# A minibinder against a Megamimivirinae ankyrin repeat protein

The target was an ankyrin repeat protein from Megamimivirinae, possibly a single domain of it.

Target sequence: MNYSETFFDQVSIKGNVKLLKCWLDSGLELKYTNIAFEFAESPEVLQWWLDSGLKIIYEDLDEYLHNEDIDMLNVWSKSGLPLIFSKNTSPIQSEEIIQWCIKNKVSKKVYMKKK

Starting binder: GKLKLSSEEQFDLVRRFLFANEELFDLPESSLIRIAKDENGNEVKLDIRIERKIDKNGEPYNMIYVYVPDSGVSLPFTRDELKILRFLVERQ

Predicted starting complex, target first:
Amino acid sequence: MNYSETFFDQVSIKGNVKLLKCWLDSGLELKYTNIAFEFAESPEVLQWWLDSGLKIIYEDLDEYLHNEDIDMLNVWSKSGLPLIFSKNTSPIQSEEIIQWCIKNKVSKKVYMKKK
Amino acid sequence: GKLKLSSEEQFDLVRRFLFANEELFDLPESSLIRIAKDENGNEVKLDIRIERKIDKNGEPYNMIYVYVPDSGVSLPFTRDELKILRFLVERQ
Repeated sequence: MNYSETFFDQVSIKGNVKLLKCWLDSGLELKYTNIAFEFAESPEVLQWWLDSGLKIIYEDLDEYLHNEDIDMLNVWSKSGLPLIFSKNTSPIQSEEIIQWCIKNKVSKKVYMKKK
Repeated sequence: GKLKLSSEEQFDLVRRFLFANEELFDLPESSLIRIAKDENGNEVKLDIRIERKIDKNGEPYNMIYVYVPDSGVSLPFTRDELKILRFLVERQ
């Protein structure tokens, strides 16, 4: 049974842990991309991936910063994985997110404009 | 305040709707409006776009995009992906 590599990215973004667990146990070829991790909307789903033993693929966490998603950012910071953000983003205006960045030693270039 | 469907509820609504309406995968390219009900019985207007695509082997198939109000993005499905999803749900 063939399916695109984006199908379970969609399940990761919008779905639930029960579906992901069934998928892992299914015998299907496991196809997923960085999108599954960079755009997940549920902290419980992200934690499931972290606990799964599957390879975690991500380039940056910009989406969570832009969306001011403190719950997801906290899951990432607790994971021990590198907190990777693009430089030269627009300034972050949320004080809560700024304080999270300070606490987690994120470079000022990420949440404040250069200069 | 306002209550919005969570990401999981949006996905489950679309999944249940498509499970009950698999004939949509046999329709020609079109845009449709359908009414589904959420878990509380409230009517939800679904915007459906059926797009005909060709796979890498030259075989045609339909991709169905379902937009749930306020979700920000349409959810895409092929018939094979829906069958996979049904298989997974039934194995719980």

All structures and effects on binding described here were computed, and none was tested experimentally.

## Helix 3 and strand 4

The first candidate carried I84S. Binder Ile84, in helix 3, had rested against target Tyr3 and Phe8. The predicted call was that binding went down, and the starting design remained the current lead. No reliable bound arrangement emerged, but serine was probably too small and polar to cover these aromatic rings.

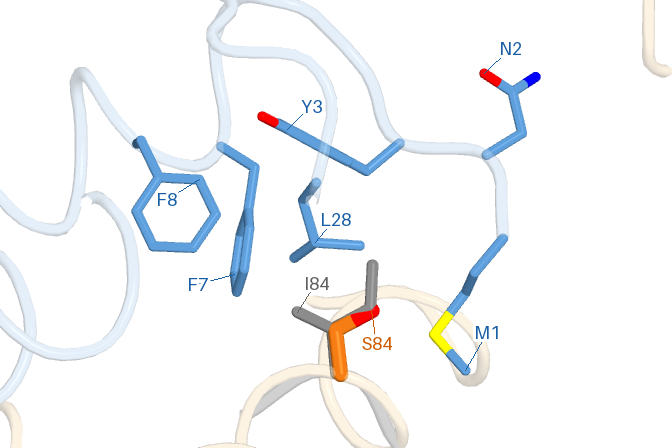
I84S overlaid on the starting complex near target Tyr3, Phe7 and Phe8, with the old side chain gray, the new one orange and target residues blue. Throughout, dashed lines are the polar contacts of just the one model drawn; the discussion ignores those that don't recur across predictions.

Next came R15M/D55Q/P76K. Binder Arg15 and Asp55 had no lasting target contact, while Pro76, in strand 4, lay against target Gln10. The prediction rendered this binder more potent, and it became the current lead. Lys76 packed against target Thr6 and hydrogen-bonded through its backbone to Gln10, Gln55 grazed Asn2, and Met15 stayed clear. Replacing proline frees a backbone NH, which may have helped, though no replacement was tested alone.

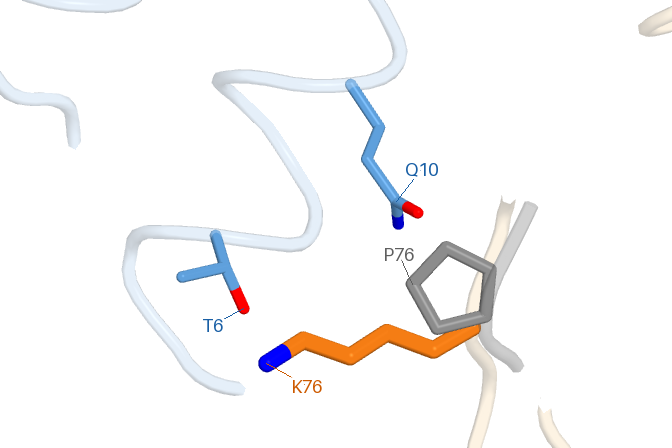
P76K beside target Thr6 and Gln10.

## Around target Lys14

F11Y altered a helix 1 ring that sat against target Val11, Lys14 and Leu19. On a quick pass through the prediction, it seemed to hurt binding and was dropped. Tyr11 kept Lys14 and Leu19 but lost Val11, and binder Phe77 came off target Phe7. The added hydroxyl may have fitted poorly in this largely nonpolar site.

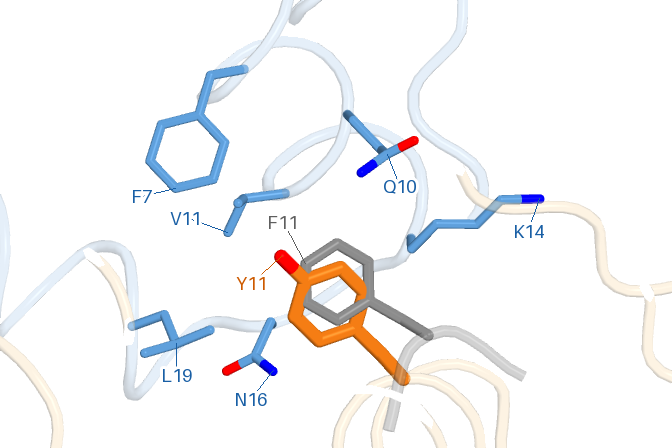
F11Y among target Val11, Lys14 and Leu19.

S7Q lengthened a helix 1 residue that touched target Lys14 and hydrogen-bonded to Glu41. Under this replacement, predicted binding was far worse, so Ser7 stayed. The complex could not be modeled with confidence. Glutamine may have been too long for a space where serine already reached its partner.

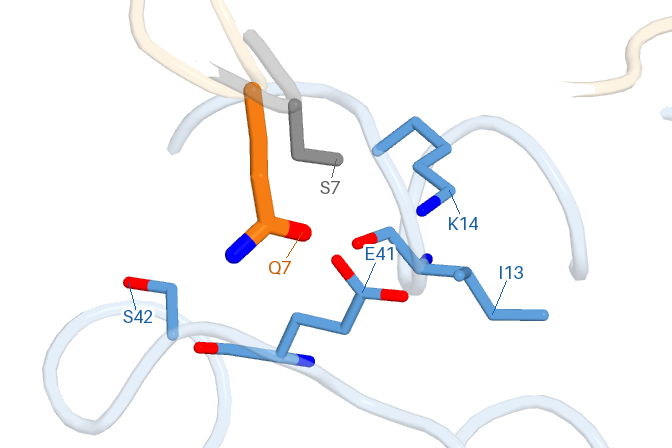
S7Q near target Lys14 and Glu41.

L75M changed a strand 4 leucine lying against target Gln10 and Lys14. Introducing it left predicted affinity about unchanged, and the current lead stood. Met75 only brushed Gln10, while binder Leu88 regained contact with target Phe8. Close packing at position 75 may therefore have mattered little.

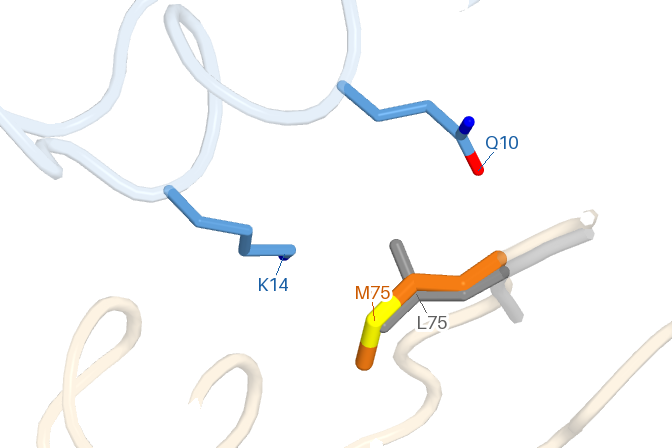
L75M beside target Gln10 and Lys14.

## Along helix 3

In F87L, the original binder ring had only skimmed target Ser26. The computed call was for weaker binding, and Phe87 was retained. Leu87 skimmed target Met1 instead, and binder Val73 lost its contact with Lys14. These small shifts did not clearly explain the result.

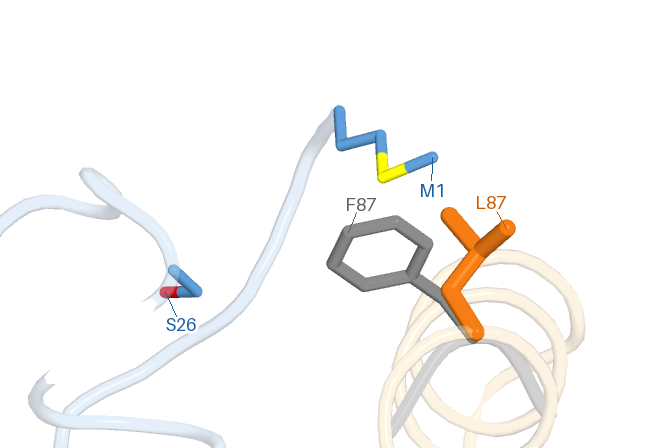
F87L with target Met1 and Ser26.

L85S replaced a binder leucine that leaned on target Phe7. Modeling suggested it might make the binder more potent, and this candidate became the current lead. Ser85 hydrogen-bonded to target Trp23, while binder Phe11 added contacts with Gln10 and Asn16. Tryptophan offers a ring NH as well as a greasy face, and a small hydroxyl-bearing side chain plausibly took advantage of it.

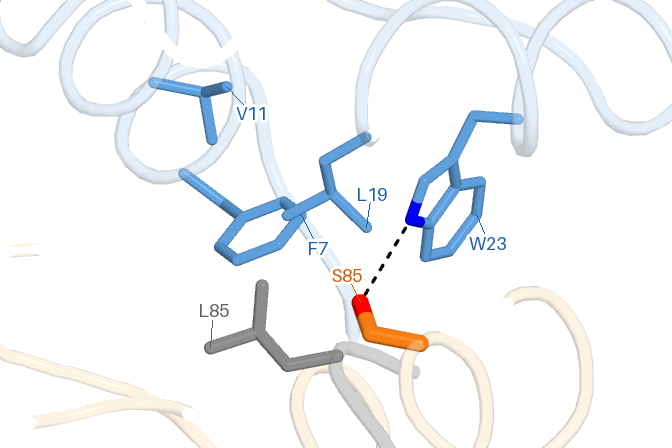
L85S near target Phe7 and Trp23.

E8D/D80E/E81D changed three side-chain lengths without changing charge. Binder Glu8, in helix 1, had made a backbone-to-backbone hydrogen bond with target Lys14. Asp80 had bonded to the backbone of target Asn2, and Glu81 to that of Ser4 while covering Tyr3 and Phe7. At a glance, the set seemed to hurt predicted binding badly, and it was discarded.

Asp8 and Asp81 kept their hydrogen bonds, but Asp81 lost Tyr3 and Glu80 no longer bonded to Asn2. The bonds from binder Thr78 to Asn2 and from Ser85 to Trp23 also vanished. The target's N-terminus may have demanded precise reach, though no single replacement could be blamed.

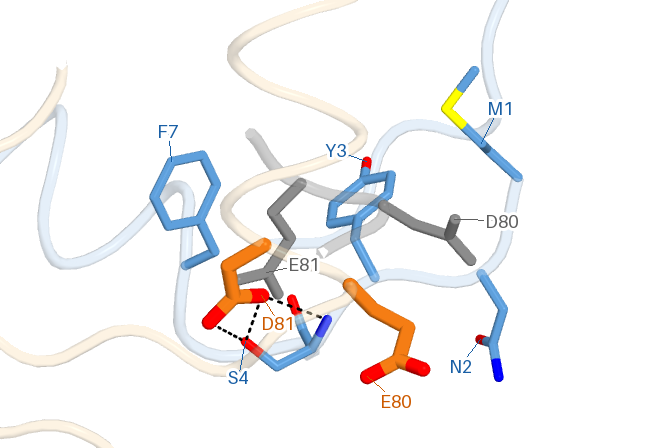
E81D and D80E along target Asn2, Tyr3, Ser4 and Phe7.

S85I put a branched hydrocarbon in place of the binder serine bonded to target Trp23. Under it, modeled binding was much worse, and Ser85 stayed. Ile85 packed against Phe7 but could not make the hydrogen bond, and binder Thr78 and Asp80 both let go of the Asn2 backbone. The extra bulk may have nudged helix 3 out of position.

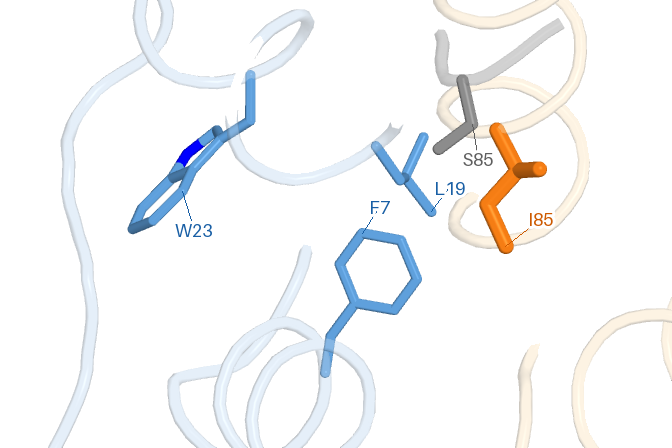
S85I near target Phe7, Leu19 and Trp23.

E81K reversed the charge of the binder residue that covered target Tyr3 and Phe7 and bonded to the Ser4 backbone. Introducing it sharply decreased predicted affinity, leaving the current lead in place. No dependable complex was obtained. A carboxylate can accept a hydrogen bond from a backbone NH, whereas lysine's ammonium group cannot, which probably contributed.

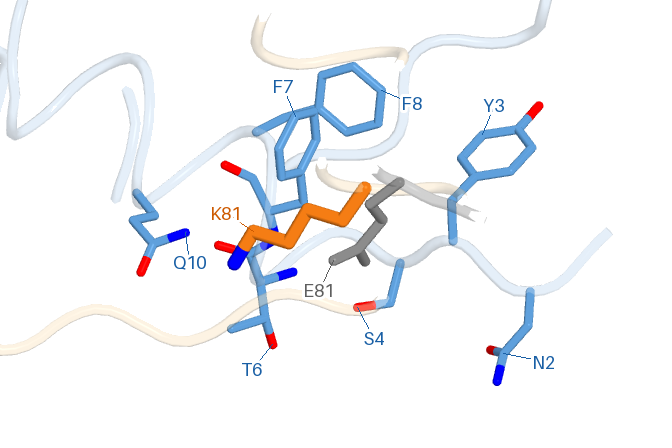
E81K overlaid on the current lead's complex near target Tyr3, Ser4 and Phe7.

D12Y/L88F/V89L followed. Binder Leu88 had nestled against target Cys22, Trp23 and Ser26, while Val89 had grazed Leu19 and Cys22, and Asp12, in helix 1, had grazed Asn16. The predicted call was a steep drop in binding, and all three were set aside. Phe88 added target Leu19, Leu89 met Lys18 and Leu19, and Tyr12 remained marginal, but the bond from binder Ser85 to Trp23 disappeared. The larger side chains may together have crowded this patch.

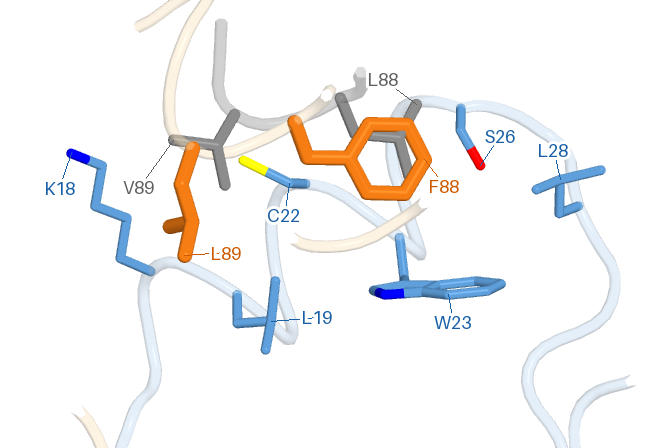
L88F and V89L against target Lys18, Leu19, Cys22, Trp23 and Ser26.

## Helices 1 and 2

The next candidate combined F11L/D12T/Y61F. Binder Phe11 had spanned target Gln10, Val11, Lys14, Asn16 and Leu19, whereas Asp12 and Tyr61 had made only glancing contact with Asn16 and Asn2, respectively. The model indicated a far less potent binder, so the current lead was kept. Leu11 lost Gln10 and Leu19, Thr12 stayed peripheral, and Phe61 made no stable contact. Binder Ser85 again lost its bond to Trp23. Poorer filling of the Phe11 site was a plausible but unisolated cause.

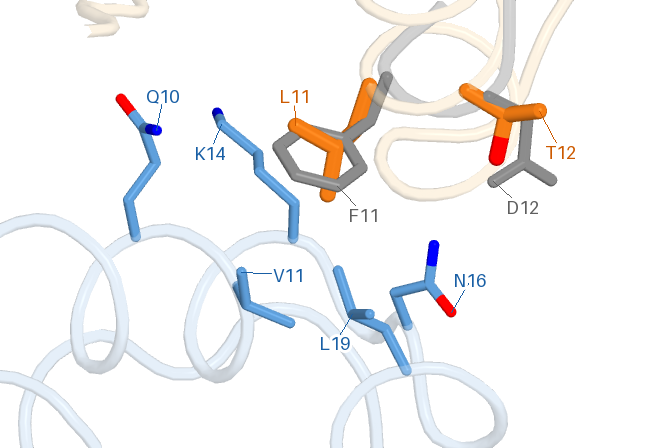
F11L and D12T near target Gln10, Val11, Lys14, Asn16 and Leu19.

F25Y added a hydroxyl to a helix 2 residue with no persistent target contact. On a quick pass, it seemed to help predicted binding, and the candidate became the current lead. Tyr25 also stayed off the target, while binder Ser7 gained a hydrogen bond to Lys14 and Phe11 lost Gln10. Any benefit was presumably indirect, and the contacts did not establish its cause.

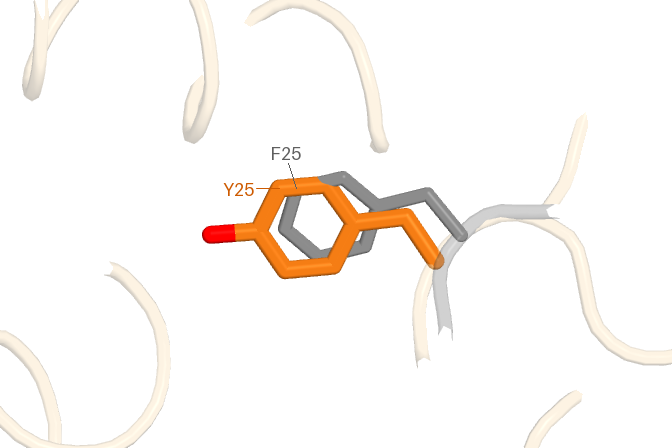
F25Y, with no target residue close enough to be drawn.

F11M/V73K/Q92E came next. Binder Phe11 had covered target Val11, Lys14, Asn16 and Leu19, Val73 had brushed Lys14, and the terminal Gln92 had touched Cys22. Under these replacements, computed binding was essentially unaffected, and none was adopted. Met11 traded Leu19 for Gln10, Lys73 made no lasting contact, and Glu92 kept Cys22 but approached the like-charged target Asp25. Flexible methionine may have stood in for the ring, although gains and losses could also have canceled.

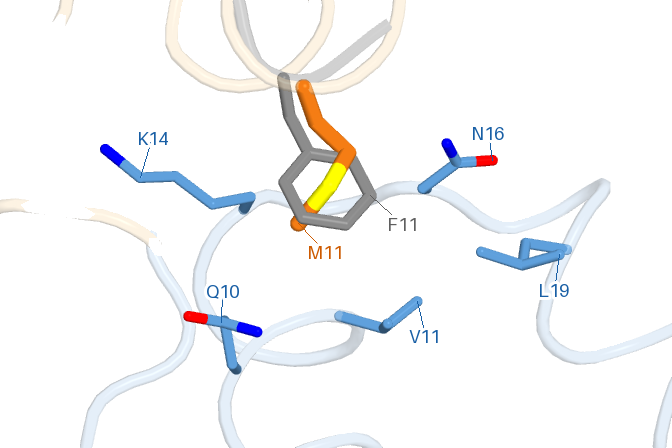
F11M among target Gln10, Val11, Lys14, Asn16 and Leu19.

## The Trp23 patch and the polar contacts

S85L restored the starting leucine where binder Ser85 had been bonded to target Trp23. Introducing it greatly decreased predicted affinity, and serine was kept. Like isoleucine, Leu85 settled on Phe7, and the bonds from binder Thr78 and Asp80 to Asn2 were lost along with the one to Trp23. This supported the inference that a small polar residue seated helix 3 better.

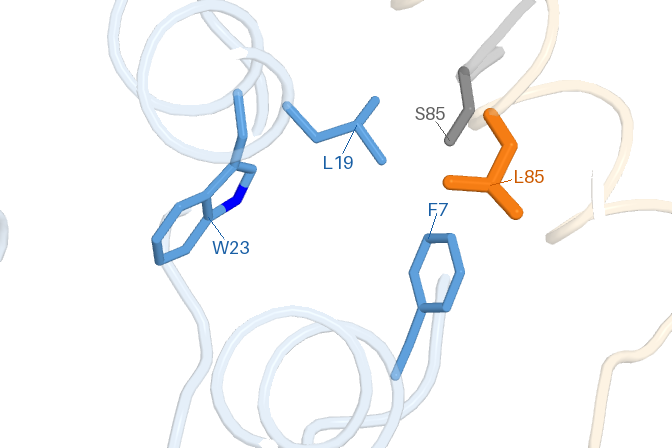
S85L near target Phe7, Leu19 and Trp23.

L88F, on its own this time, enlarged the binder leucine that lay against target Cys22, Trp23 and Ser26. The modeled call was that binding fell sharply, so Leu88 stayed. Phe88 touched Ser26 and Leu28 but left Cys22 and Trp23. Its contacts differed between the two candidates that carried it, yet both fared poorly, suggesting that the rigid ring fitted less well than leucine.

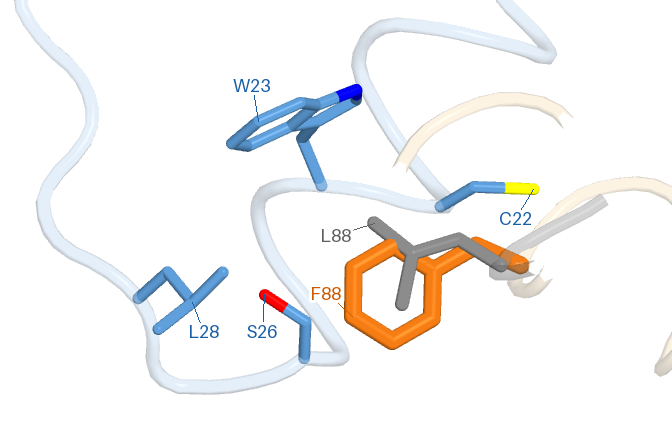
L88F beside target Cys22, Trp23, Ser26 and Leu28.

Another candidate carried E8Q/F11L/E81A. Binder Glu8 had paired its backbone with target Lys14 and touched Gly15, Phe11 had filled the site between Val11 and Leu19, and Glu81 had bonded to Ser4 while covering Tyr3 and Phe7. The prediction made this binder much less potent, and it was not adopted. No trustworthy placement was found. Losing the Glu81 carboxylate and the Phe11 ring together may have loosened both sides of the interface, but their shares could not be separated.

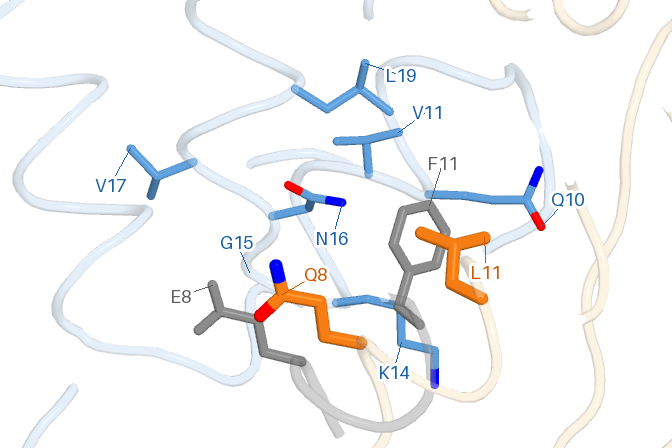
F11L and E8Q near target Val11, Lys14, Gly15, Asn16 and Leu19.

## The resulting design

The best design carried R15M/F25Y/D55Q/P76K/L85S. It was predicted to bind far better than the starting design, with a confidently modeled interface.

Final binder: GKLKLSSEEQFDLVMRFLFANEELYDLPESSLIRIAKDENGNEVKLDIRIERKIQKNGEPYNMIYVYVPDSGVSLKFTRDELKISRFLVERQ

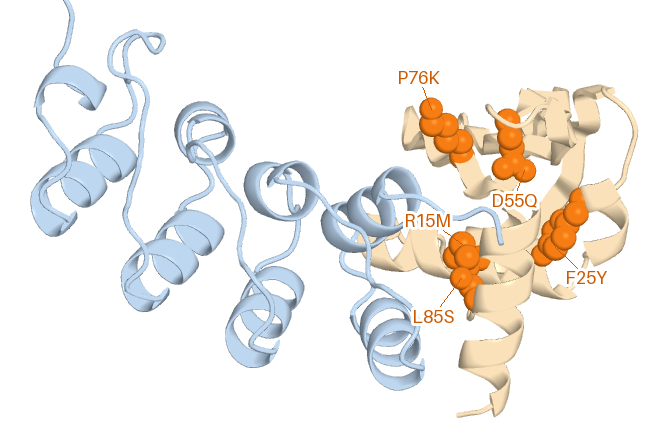
The whole final complex, with the target pale blue, the binder pale orange and side chains that differ from the start as orange spheres.

## What this target wants

Around target Lys14, the predictions favored a small hydroxyl at binder position 7, bonding to Lys14 and Glu41, and phenylalanine at 11, covering Val11 and Leu19. Glu8 contributed a backbone hydrogen bond. Methionine appeared tolerable at 75, and at 11 within a combined change.

Along the target's N-terminus, they favored keeping binder Thr78 and Asp80 on the Asn2 backbone, Glu81 on Ser4 and Phe77 against Phe7. Lys76, with its backbone bond to Gln10, belonged to a beneficial set.

Around target Trp23, they favored a hydrogen-bonding serine at binder position 85, flanked by nonpolar Ile84 and Leu88. Phe87 and Tyr25 were also preferred, for unclear reasons.

The predictions argued against glutamine at binder position 7, tyrosine at 11, lysine at 81, serine at 84, leucine or isoleucine at 85, and phenylalanine at 88. Overall, they favored well-placed hydrogen bonds and closely fitted side chains over added hydrophobic bulk.